Interviewer: The target is a phage tail assembly protein from Fretibacterium: MQIKLSHPVVSDGTELRVLNLRRPKVRDVLLAAKIGGTDEEKEIRVLANLCEVAPDVVEELDMADYKKLQDGYRSFFEEDGRA

The starting binder is an antibody Fv: VH: QVQLKESGPGLVAPSQSLSITCTVSGFSITRYAVHWVRQPPGKGLEWLGVIAYDGLPIYNSALMSRVSISKDNSKSQVFLKMKSLQTDDTAMYYCARLVIYPSDDPDSKSYWGQGTSVTVSS VL: QAVVTQESALTTSPGETVTLTCRSSTGAAIGLYYINWVQEKPDHLFTGLIGGTSNRLPGVPARFSGSLIGDKAALTITGAQTEDEAIYFCALSGLLSMVFGGGTKLTVL

A model of the two together, with the target as the first chain:
């Protein structure tokens, strides 16, 4: 799933304009449970892994773009036939 | 019409396991997630977990060592299992279909089961 | 795990506007969640009011609205009615978690 950033993020001198969010597997969720930390920190790490970026890339996202990642992730879980 | 109905054992001894069945009608569990929530007597709500439409479960991290959620799509049933019950697991147990994120579907509603009472008593 | 804080009780009168609030113990993270509001009436009658922070669910009276105000989620009842006397829970929904607040008992006198 391609996520277009409204506010690109610079990582190691490279401007990222798109993140590619892959479908999660059981092990991705289990790894989140083992990481520890707050629920927010776990969520960021899962999204970073699914996008194959460092966690600080996700931490630097505009909140509107972060919401796009959240919505992309949720679409894998909650409603194939939503509406 | 959408309905969810929980069926459980009522009384469970400490250290034993709990199994509750949620039977749904009026919608497909292959298209909607189903949540499990409990309410201890005189207290608020506690989320136990969710099973996604494709069968992937996510659990409350505080309980995940003891909680298992599964389903049978052909029977329209969702199962909650908990092990190592203690007296503080006494609660009303609910299954629910919840609207979590923005939707423009006018029929996108939250639906709660009537709940089933579980008492853990020594 | 986050703690979600709500007012324990509020009292209002018919026709008044009342606002219930909901916040996480971390405060700064409210924008990371979708907020749901649920009404509980006797006997364990749960009705979903708001999903996705601000979307009033189908069939819910127009006097109910959800919003964010600073670091809090808010449920506003514009012109409260006696039938709105109930317990109101918010839930903060992340990707890996859902945490309910303790509930607000609303009395309408």
């Amino acid at each position: 799933m391609q996520i277009k950033l409204s506010h690109p993020v610079v990582s190691d001198g490279t401007e990222l304009r798109v993140l590619n969010l892959r479908r999660p597997k059981v092990r991705d969720v289990l790894l989140a449970a083992k990481i520890g930390g707050t629920d927010e920190e776990k969520e960021i790490r899962v999204l970073a892994n699914l996008c194959e970026v460092a966690p600080d890339v996700v931490e630097e996202l505009d909140m509107a773009d972060y919401k796009k990642l959240q919505d992309g992730y949720r679409s894998f879980f909650e409603e194939d036939g939503r509406a | 019409q959408v309905q969810l109905k929980e069926s459980g054992p009522g009384l469970v001894a400490p250290s034993q396991s709990l199994s509750i069945t949620c039977t749904v009608s009026g919608f497909s569990i292959t298209r909607y997630a189903v949540h499990w929530v409990r309410q201890p007597p005189g207290k608020g709500l506690e989320w136990l977990g969710v099973i996604a439409y494709d069968g992937l479960p996510i659990y409350n991290s505080a309980l995940m060592s003891r909680v298992s959620i599964s389903k049978d799509n052909s029977k329209s049933q969702v199962f909650l299992k908990m092990k190592s019950l203690q007296t503080d697991d006494t609660a009303m147990y609910y299954c629910a279909r919840l609207v979590i994120y923005p939707s423009d579907d006018p029929d996108s509603k939250s639906y709660w089961g009537q709940g089933t009472s579980v008492t853990v008593s020594s | 795990q986050a703690v979600v804080t709500q007012e324990s009780a509020l009292t209002t009168s018919p026709g008044e506007t009342v606002t219930l609030t909901c916040r996480s113990s971390t405060g700064a993270a409210i924008g990371l969640y979708y907020i749901n509001w649920v009404q509980e009436k006797p006997d364990h009658l749960f009705t979903g009011l708001i999903g996705g922070t601000s979307n009033r669910l189908p069939g819910v009276p127009a006097r109910f609205s959800g919003s964010l105000i600073g670091d809090k989620a808010a449920l506003t009842i514009t012109g409260a009615q006696t039938e709105d006397e109930a317990i109101y829970f918010c839930a903060l929904s992340g990707l890996l978690s859902m945490v309910f607040g303790g509930g607000t008992k609303l009395t309408v006198l």

How does it sit?

Designer: Every structure and outcome here is computed rather than measured. H: and L: mark the binder's heavy and light chains, each numbered sequentially, and unprefixed residues are the target's.

CDR-H2 gathers around Phe77, with H:Asp54 forming a salt bridge to Arg23, while CDR-H3 reaches the target's tail at Arg82 and Ala83. The light chain lies across helices, with L:Leu32 against Met63 and Tyr66, and L:Leu95 against Leu47 and Tyr73.

Interviewer: Does H:p.Tyr101Thr reduce predicted affinity?

Designer: No, it raises it, and this mutant becomes the running best. In CDR-H3, tyrosine contacts Arg74 and hydrogen-bonds to Arg82. The smaller threonine keeps only Arg74, while H:Ile58 gains Val29. Shedding the ring may let the binder settle better.

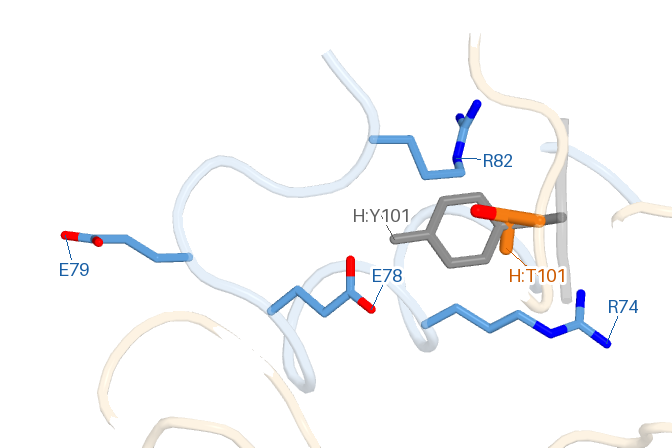
H:p.Tyr101Thr near Arg74 and Arg82, with the old side chain gray, the new one orange and target residues blue. Only one of the repeated predictions is pictured each time, with dashes for its possible hydrogen bonds; the description keeps to bonds found in a majority of the models.

Interviewer: Is H:p.Thr30Asp/H:p.Ile58Thr expected to bind more tightly than the running best?

Designer: No, about as tightly, so it is not kept. H:Thr30 only grazes Glu79, and aspartate makes no lasting contact. In CDR-H2, threonine gives up isoleucine's contacts with Val29, Tyr73 and Phe77, though a new hydrogen bond from H:Tyr53 to the Phe76 backbone may compensate.

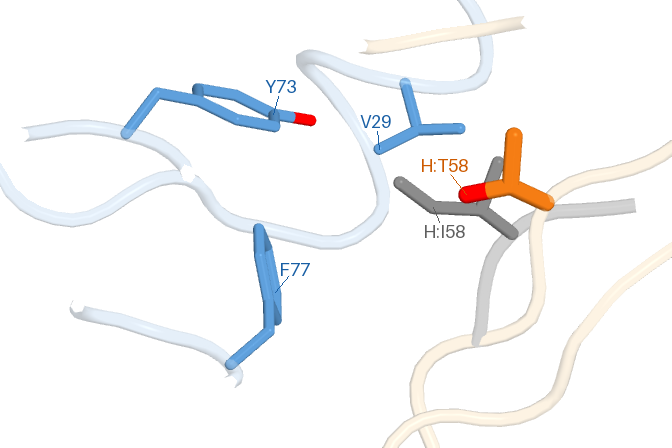
H:p.Ile58Thr with Val29, Tyr73 and Phe77.

Interviewer: Is modelled binding preserved in H:p.Tyr53Phe/H:p.Pro102Arg/L:p.Gly94His?

Designer: No, it is greatly reduced. Phenylalanine lacks the hydroxyl that bonds to Arg23, and replacing a proline near Arg82 and a glycine near Glu43 could reshape both CDR3 loops. The mutant cannot be placed reliably on the target, so the cause stays open.

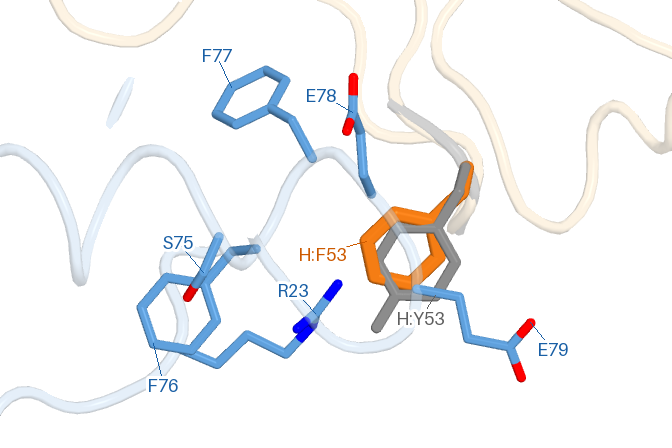
H:p.Tyr53Phe laid onto the earlier design's pose, with Arg23 and Phe77.

Interviewer: Does H:p.Leu56Lys/L:p.Tyr33Asn lower computed affinity?

Designer: Yes, sharply. H:Leu56 covers Pro24, Lys25, Val26 and Val29, a largely nonpolar patch where lysine offers just a hydrogen bond to the Pro24 backbone. In CDR-L1, the shorter asparagine loses tyrosine's hydrogen bond to Glu40. Either loss could matter.

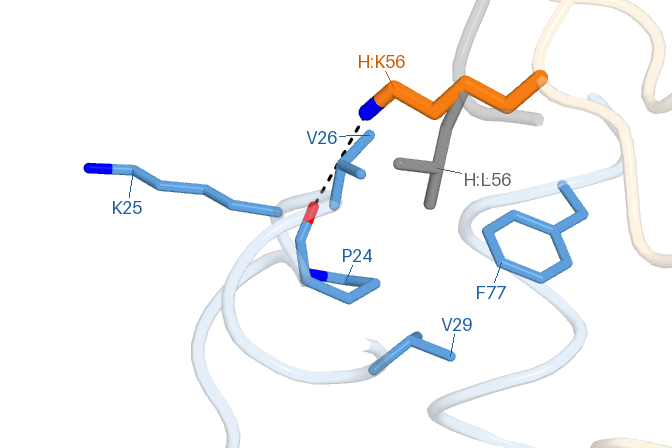
H:p.Leu56Lys with Pro24, Val26 and Val29.

Interviewer: Is H:p.Ala52Ser/L:p.Leu32His predicted to bind more tightly than the running best?

Designer: Yes, more tightly, and both replacements carry forward. Serine rests against Phe77 as alanine does. Histidine leaves Met63 but keeps Tyr66, meets Glu40 and hydrogen-bonds to Glu43. A polar ring plausibly suits this acidic edge, although its effect is not isolated.

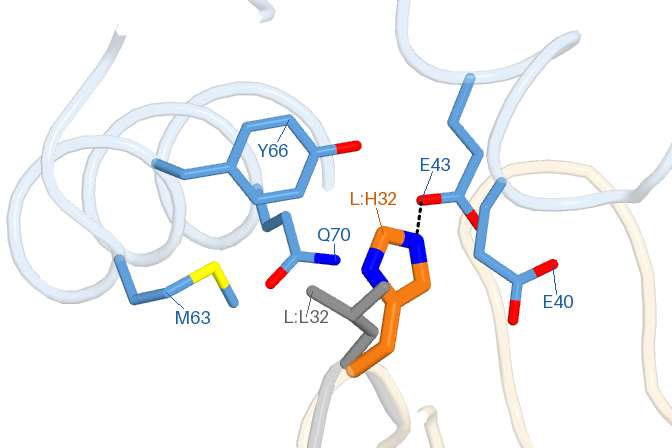
L:p.Leu32His with Glu40, Glu43, Met63 and Tyr66.

Interviewer: Is predicted binding preserved with H:p.Ser52Lys?

Designer: Yes, essentially preserved, and serine stays. Lysine also lies against Phe77, so a long side chain seems to fit. H:Tyr53 gains a bond to the Phe76 backbone, while H:Arg31 loses its bonds to Asp80.

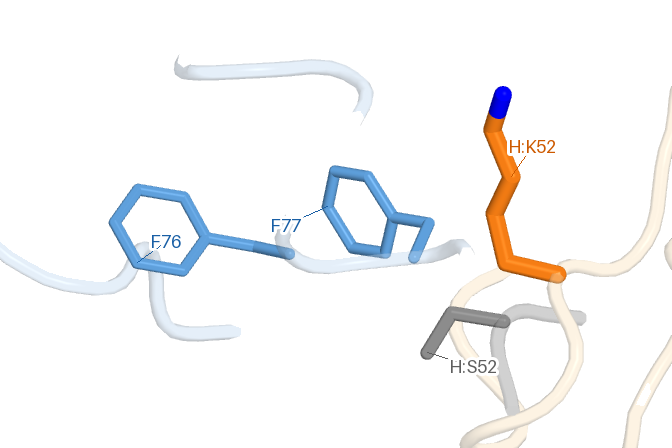
H:p.Ser52Lys with Phe76 and Phe77.

Interviewer: Does H:p.Ser52Asn/L:p.His32Leu reduce modelled affinity?

Designer: Yes, it reduces it. Asparagine retains Phe77, while the restored leucine regains Met63 but cannot hydrogen-bond to Glu43. That fits a role for the Glu43 bond, though asparagine may share the blame.

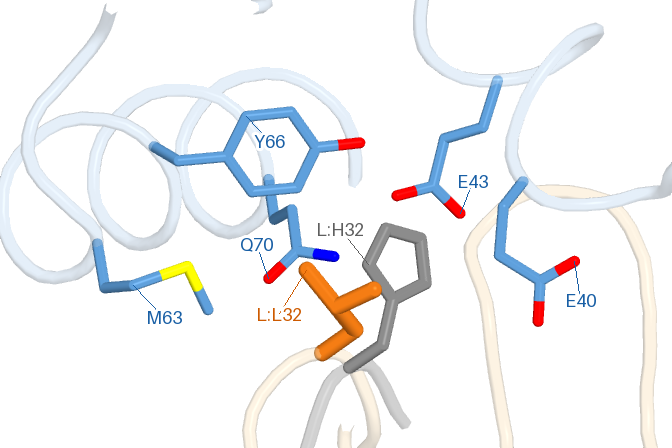
L:p.His32Leu with Glu43, Met63 and Tyr66.

Interviewer: Is H:p.Ile100Ala/L:p.Leu95Pro expected to hold the target more tightly than the running best?

Designer: No, far less tightly. Alanine loses most of isoleucine's contact with Glu78. In CDR-L3, proline loses Leu47 and the backbone hydrogen bonds to Glu43 and Tyr73. Proline has no amide hydrogen and constrains the loop, making it a likely contributor.

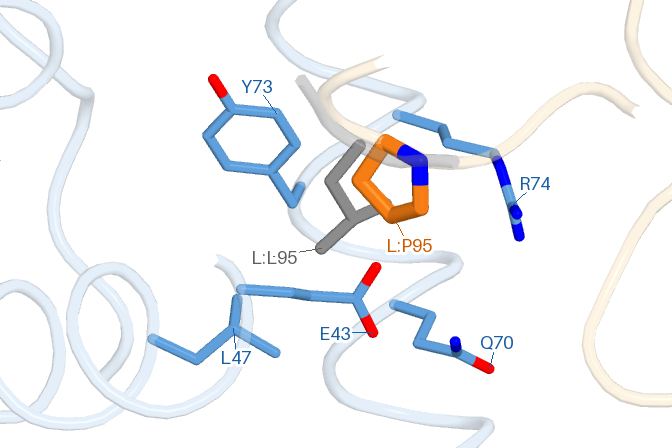
L:p.Leu95Pro with Glu43, Leu47 and Tyr73.

Interviewer: Is computed binding preserved in H:p.Tyr53Lys/L:p.Ala29Ser/L:p.His32Trp?

Designer: Preserved and improved, so all three join the running best. Tryptophan keeps the Glu43 hydrogen bond and adds Ile44 and Met63, seemingly combining histidine's polarity with leucine's nonpolar reach. Lysine keeps tyrosine's bonds to the Ser75 and Phe77 backbones but releases Glu79 and Asp80. L:Ser29 has no stable partner. The credit cannot be divided among them.

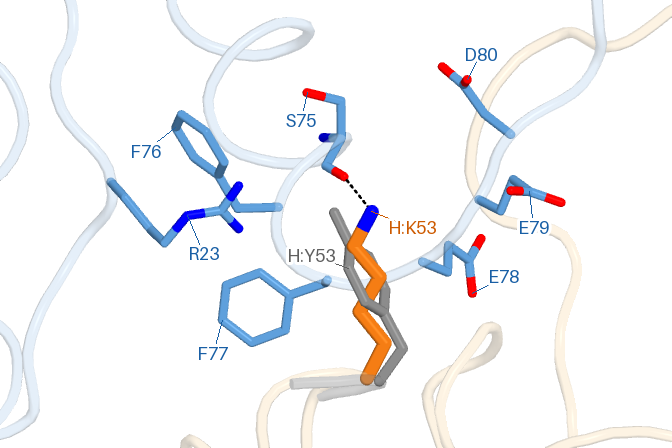
H:p.Tyr53Lys with Ser75, Phe77, Glu79 and Asp80.

Interviewer: Does L:p.Leu95Ile reduce predicted affinity?

Designer: No, it leaves it about as is, and leucine stays. Isoleucine keeps the backbone bond to Glu43 and the same neighbours, including Leu47 and Tyr73. Either aliphatic shape appears to fill this site.

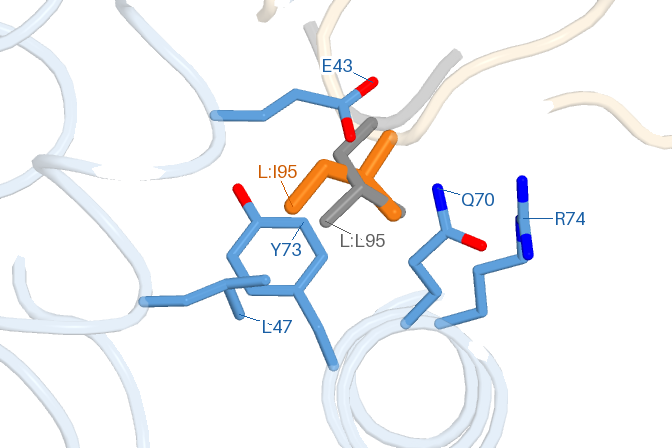
L:p.Leu95Ile with Glu43, Leu47 and Tyr73.

Interviewer: Is H:p.Tyr32Glu/L:p.Ala28Lys/L:p.Leu95Glu modelled to bind more tightly than the running best?

Designer: No, much less tightly. Each glutamate finds a salt bridge but also a like charge: H:Glu32 pairs with Arg82 near Glu78, and L:Glu95 with Arg74 near Glu43. Repulsion and the lost Leu47 contact may outweigh those bridges. L:Lys28 touches Glu40, as alanine does.

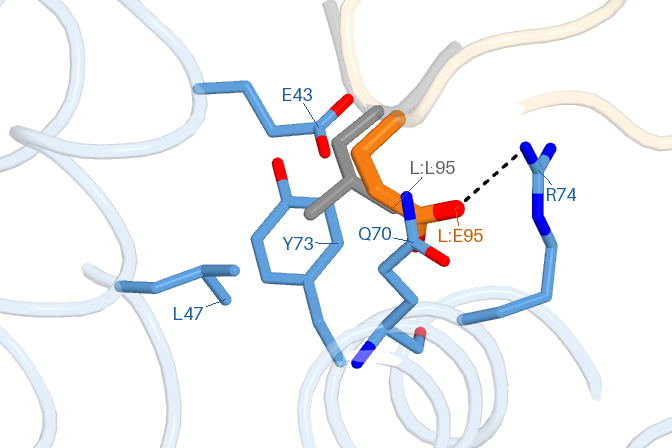
L:p.Leu95Glu with Glu43, Leu47 and Arg74.

Interviewer: Does predicted binding hold up in L:p.Tyr33Phe/L:p.Ser97Pro?

Designer: No, it falls steeply. The replacements remove the hydroxyls that bond to Glu40 and Asp39, respectively, and proline may distort CDR-L3. The modelled complex is too uncertain to show new contacts.

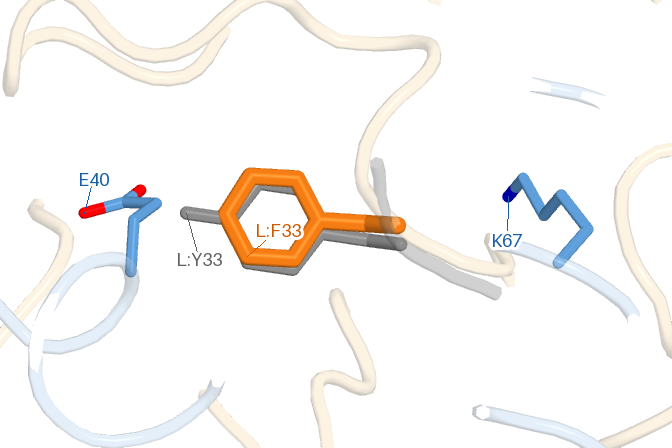
L:p.Tyr33Phe with Glu40 and Lys67.

Interviewer: Does H:p.Ile58Gly/H:p.Leu98Thr lower expected affinity?

Designer: Yes, it lowers it. Glycine abandons Val29 and Phe77, and H:Lys53 also loses its packing against Phe77. H:Thr98 skims Glu78, much like leucine. Since the earlier H:Thr58 mutant tolerates similar losses, glycine's flexibility or the CDR-H3 replacement may be responsible.

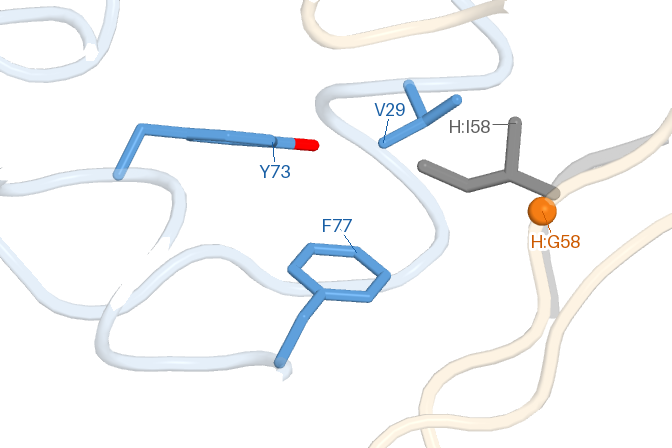
H:p.Ile58Gly with Val29, Tyr73 and Phe77.

Interviewer: Is H:p.Ser52Asn/H:p.Ile58Leu predicted to bind more tightly than the running best?

Designer: No, less tightly. Asparagine still meets Phe77, but leucine loses it and only brushes Val29. H:Lys53 loses its backbone bond with Phe77 and sits near the positive Arg23, suggesting that CDR-H2 shifts. Both mutants with H:Asn52 fare worse, though neither isolates it.

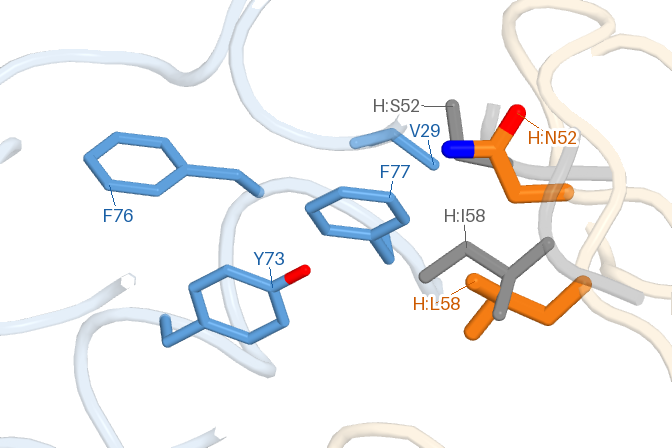
H:p.Ser52Asn/H:p.Ile58Leu with Val29, Phe76 and Phe77.

Interviewer: Is modelled binding preserved with L:p.Ser97Tyr?

Designer: No, it is reduced. Serine hydrogen-bonds to Asp39, whereas tyrosine merely leans on it. A bulky ring seems a poor neighbour for this carboxylate.

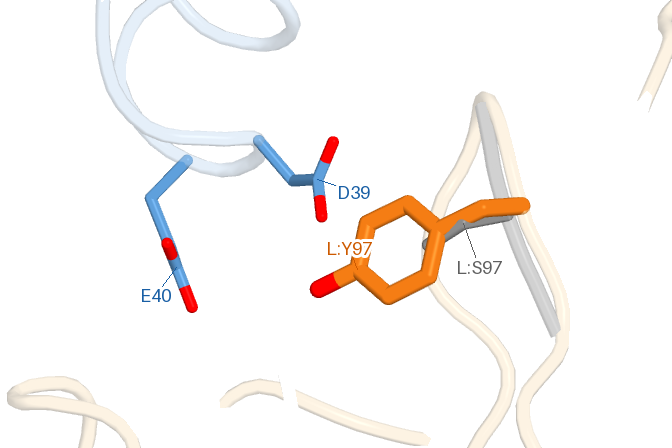
L:p.Ser97Tyr with Asp39 and Glu40.

Interviewer: Does H:p.Pro57Ala/L:p.Ser97Tyr reduce computed affinity?

Designer: Yes, it reduces it. Alanine, like proline, hardly reaches Val29, and tyrosine again forfeits the Asp39 bond. Tyrosine alone is unfavourable, so it could account for this result.

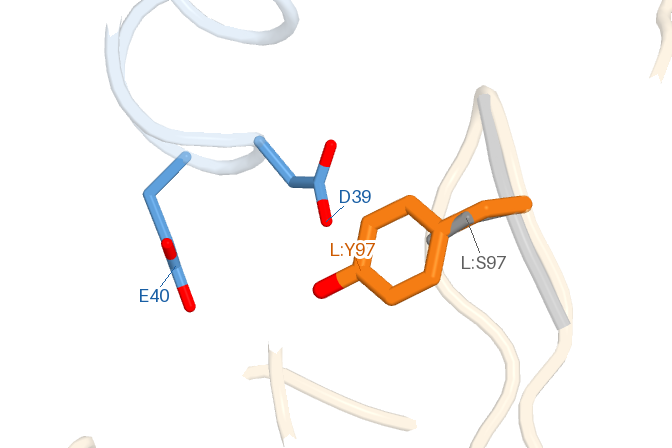
L:p.Ser97Tyr beside Asp39 and Glu40.

Interviewer: Is H:p.Arg31Tyr/L:p.Ser97Ala expected to bind more tightly than the running best?

Designer: No, about as tightly, and neither is kept. In CDR-H1, tyrosine retains the backbone bond with Glu79 but loses the salt bridge, which H:Lys53 takes up. Alanine loses the Asp39 bond without evident cost, suggesting that bulk is part of the trouble with L:Tyr97.

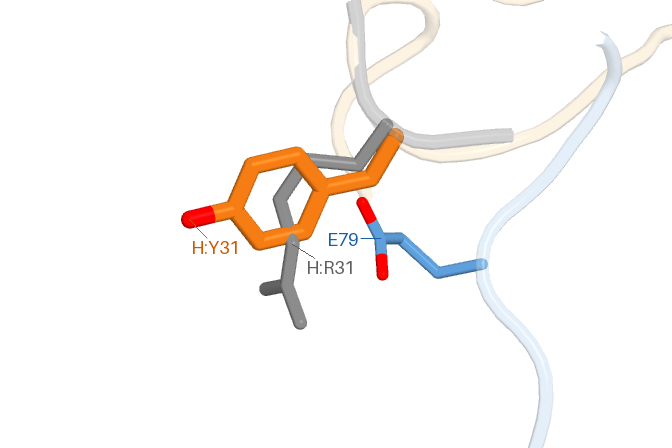
H:p.Arg31Tyr with Glu79.

Interviewer: Is predicted binding preserved in H:p.Val99Arg/H:p.Asp105Asn?

Designer: Preserved and improved, and both carry forward. Valine has no consistent partner, whereas arginine forms a salt bridge with Glu78. Asparagine keeps aspartate's contact with Gly81 and adds a backbone bond to it, and H:Ser103 bonds there too. A less negative CDR-H3 plausibly suits the tail's acidic stretch, though either replacement could drive the gain.

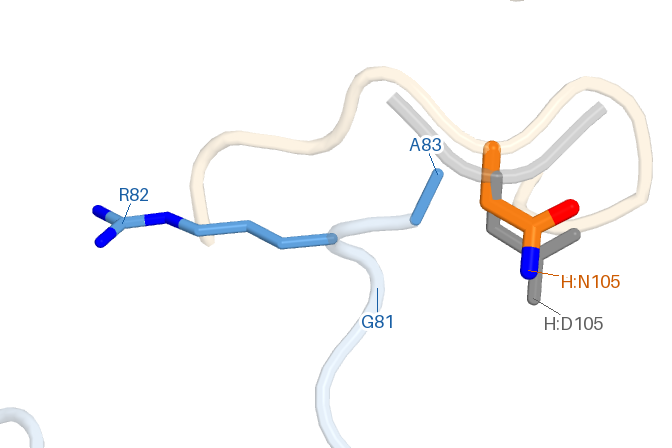
H:p.Asp105Asn with Gly81, Arg82 and Ala83.

Interviewer: Which design is best overall?

Designer: That last mutant, with this sequence: VH: QVQLKESGPGLVAPSQSLSITCTVSGFSITRYAVHWVRQPPGKGLEWLGVISKDGLPIYNSALMSRVSISKDNSKSQVFLKMKSLQTDDTAMYYCARLRITPSDNPDSKSYWGQGTSVTVSS VL: QAVVTQESALTTSPGETVTLTCRSSTGASIGWYYINWVQEKPDHLFTGLIGGTSNRLPGVPARFSGSLIGDKAALTITGAQTEDEAIYFCALSGLLSMVFGGGTKLTVL

It carries H:p.Ala52Ser/H:p.Tyr53Lys/H:p.Val99Arg/H:p.Tyr101Thr/H:p.Asp105Asn and L:p.Ala29Ser/L:p.Leu32Trp. Its predicted binding is far better than the starting design's, and its interface is modelled with confidence.

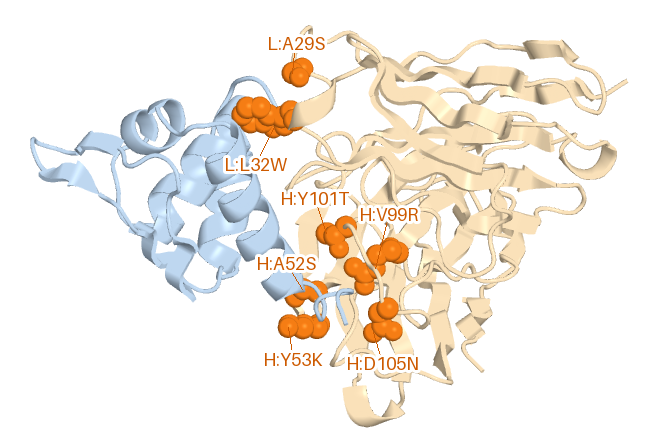
The final complex, with the target pale blue, the binder pale orange and side chains that differ from the start as orange spheres.

Interviewer: What does this target want from a binder?

Designer: On the helices, the predictions favor a large ring that can donate a hydrogen bond, as L:Trp32 does to Glu43 while covering Ile44, Met63 and Tyr66. They also favor leucine or isoleucine at L:95 against Leu47 and Tyr73, a small serine or alanine at L:97 beside Asp39, and probably tyrosine at L:33 for Glu40.

Around Phe77 and Val29, the favored designs keep the nonpolar H:Leu56 and H:Ile58, plus a backbone bond from H:53, which tyrosine or lysine can supply. In CDR-H3, the predictions prefer threonine to tyrosine at H:101, and arginine facing Glu78 together with asparagine beside Gly81.

They argue directly against tyrosine at L:97. With less certainty, because these come alongside other replacements, they disfavor proline in CDR-L3, glutamate near the target's acids, lysine at H:56, asparagine at H:52, and glycine or leucine at H:58.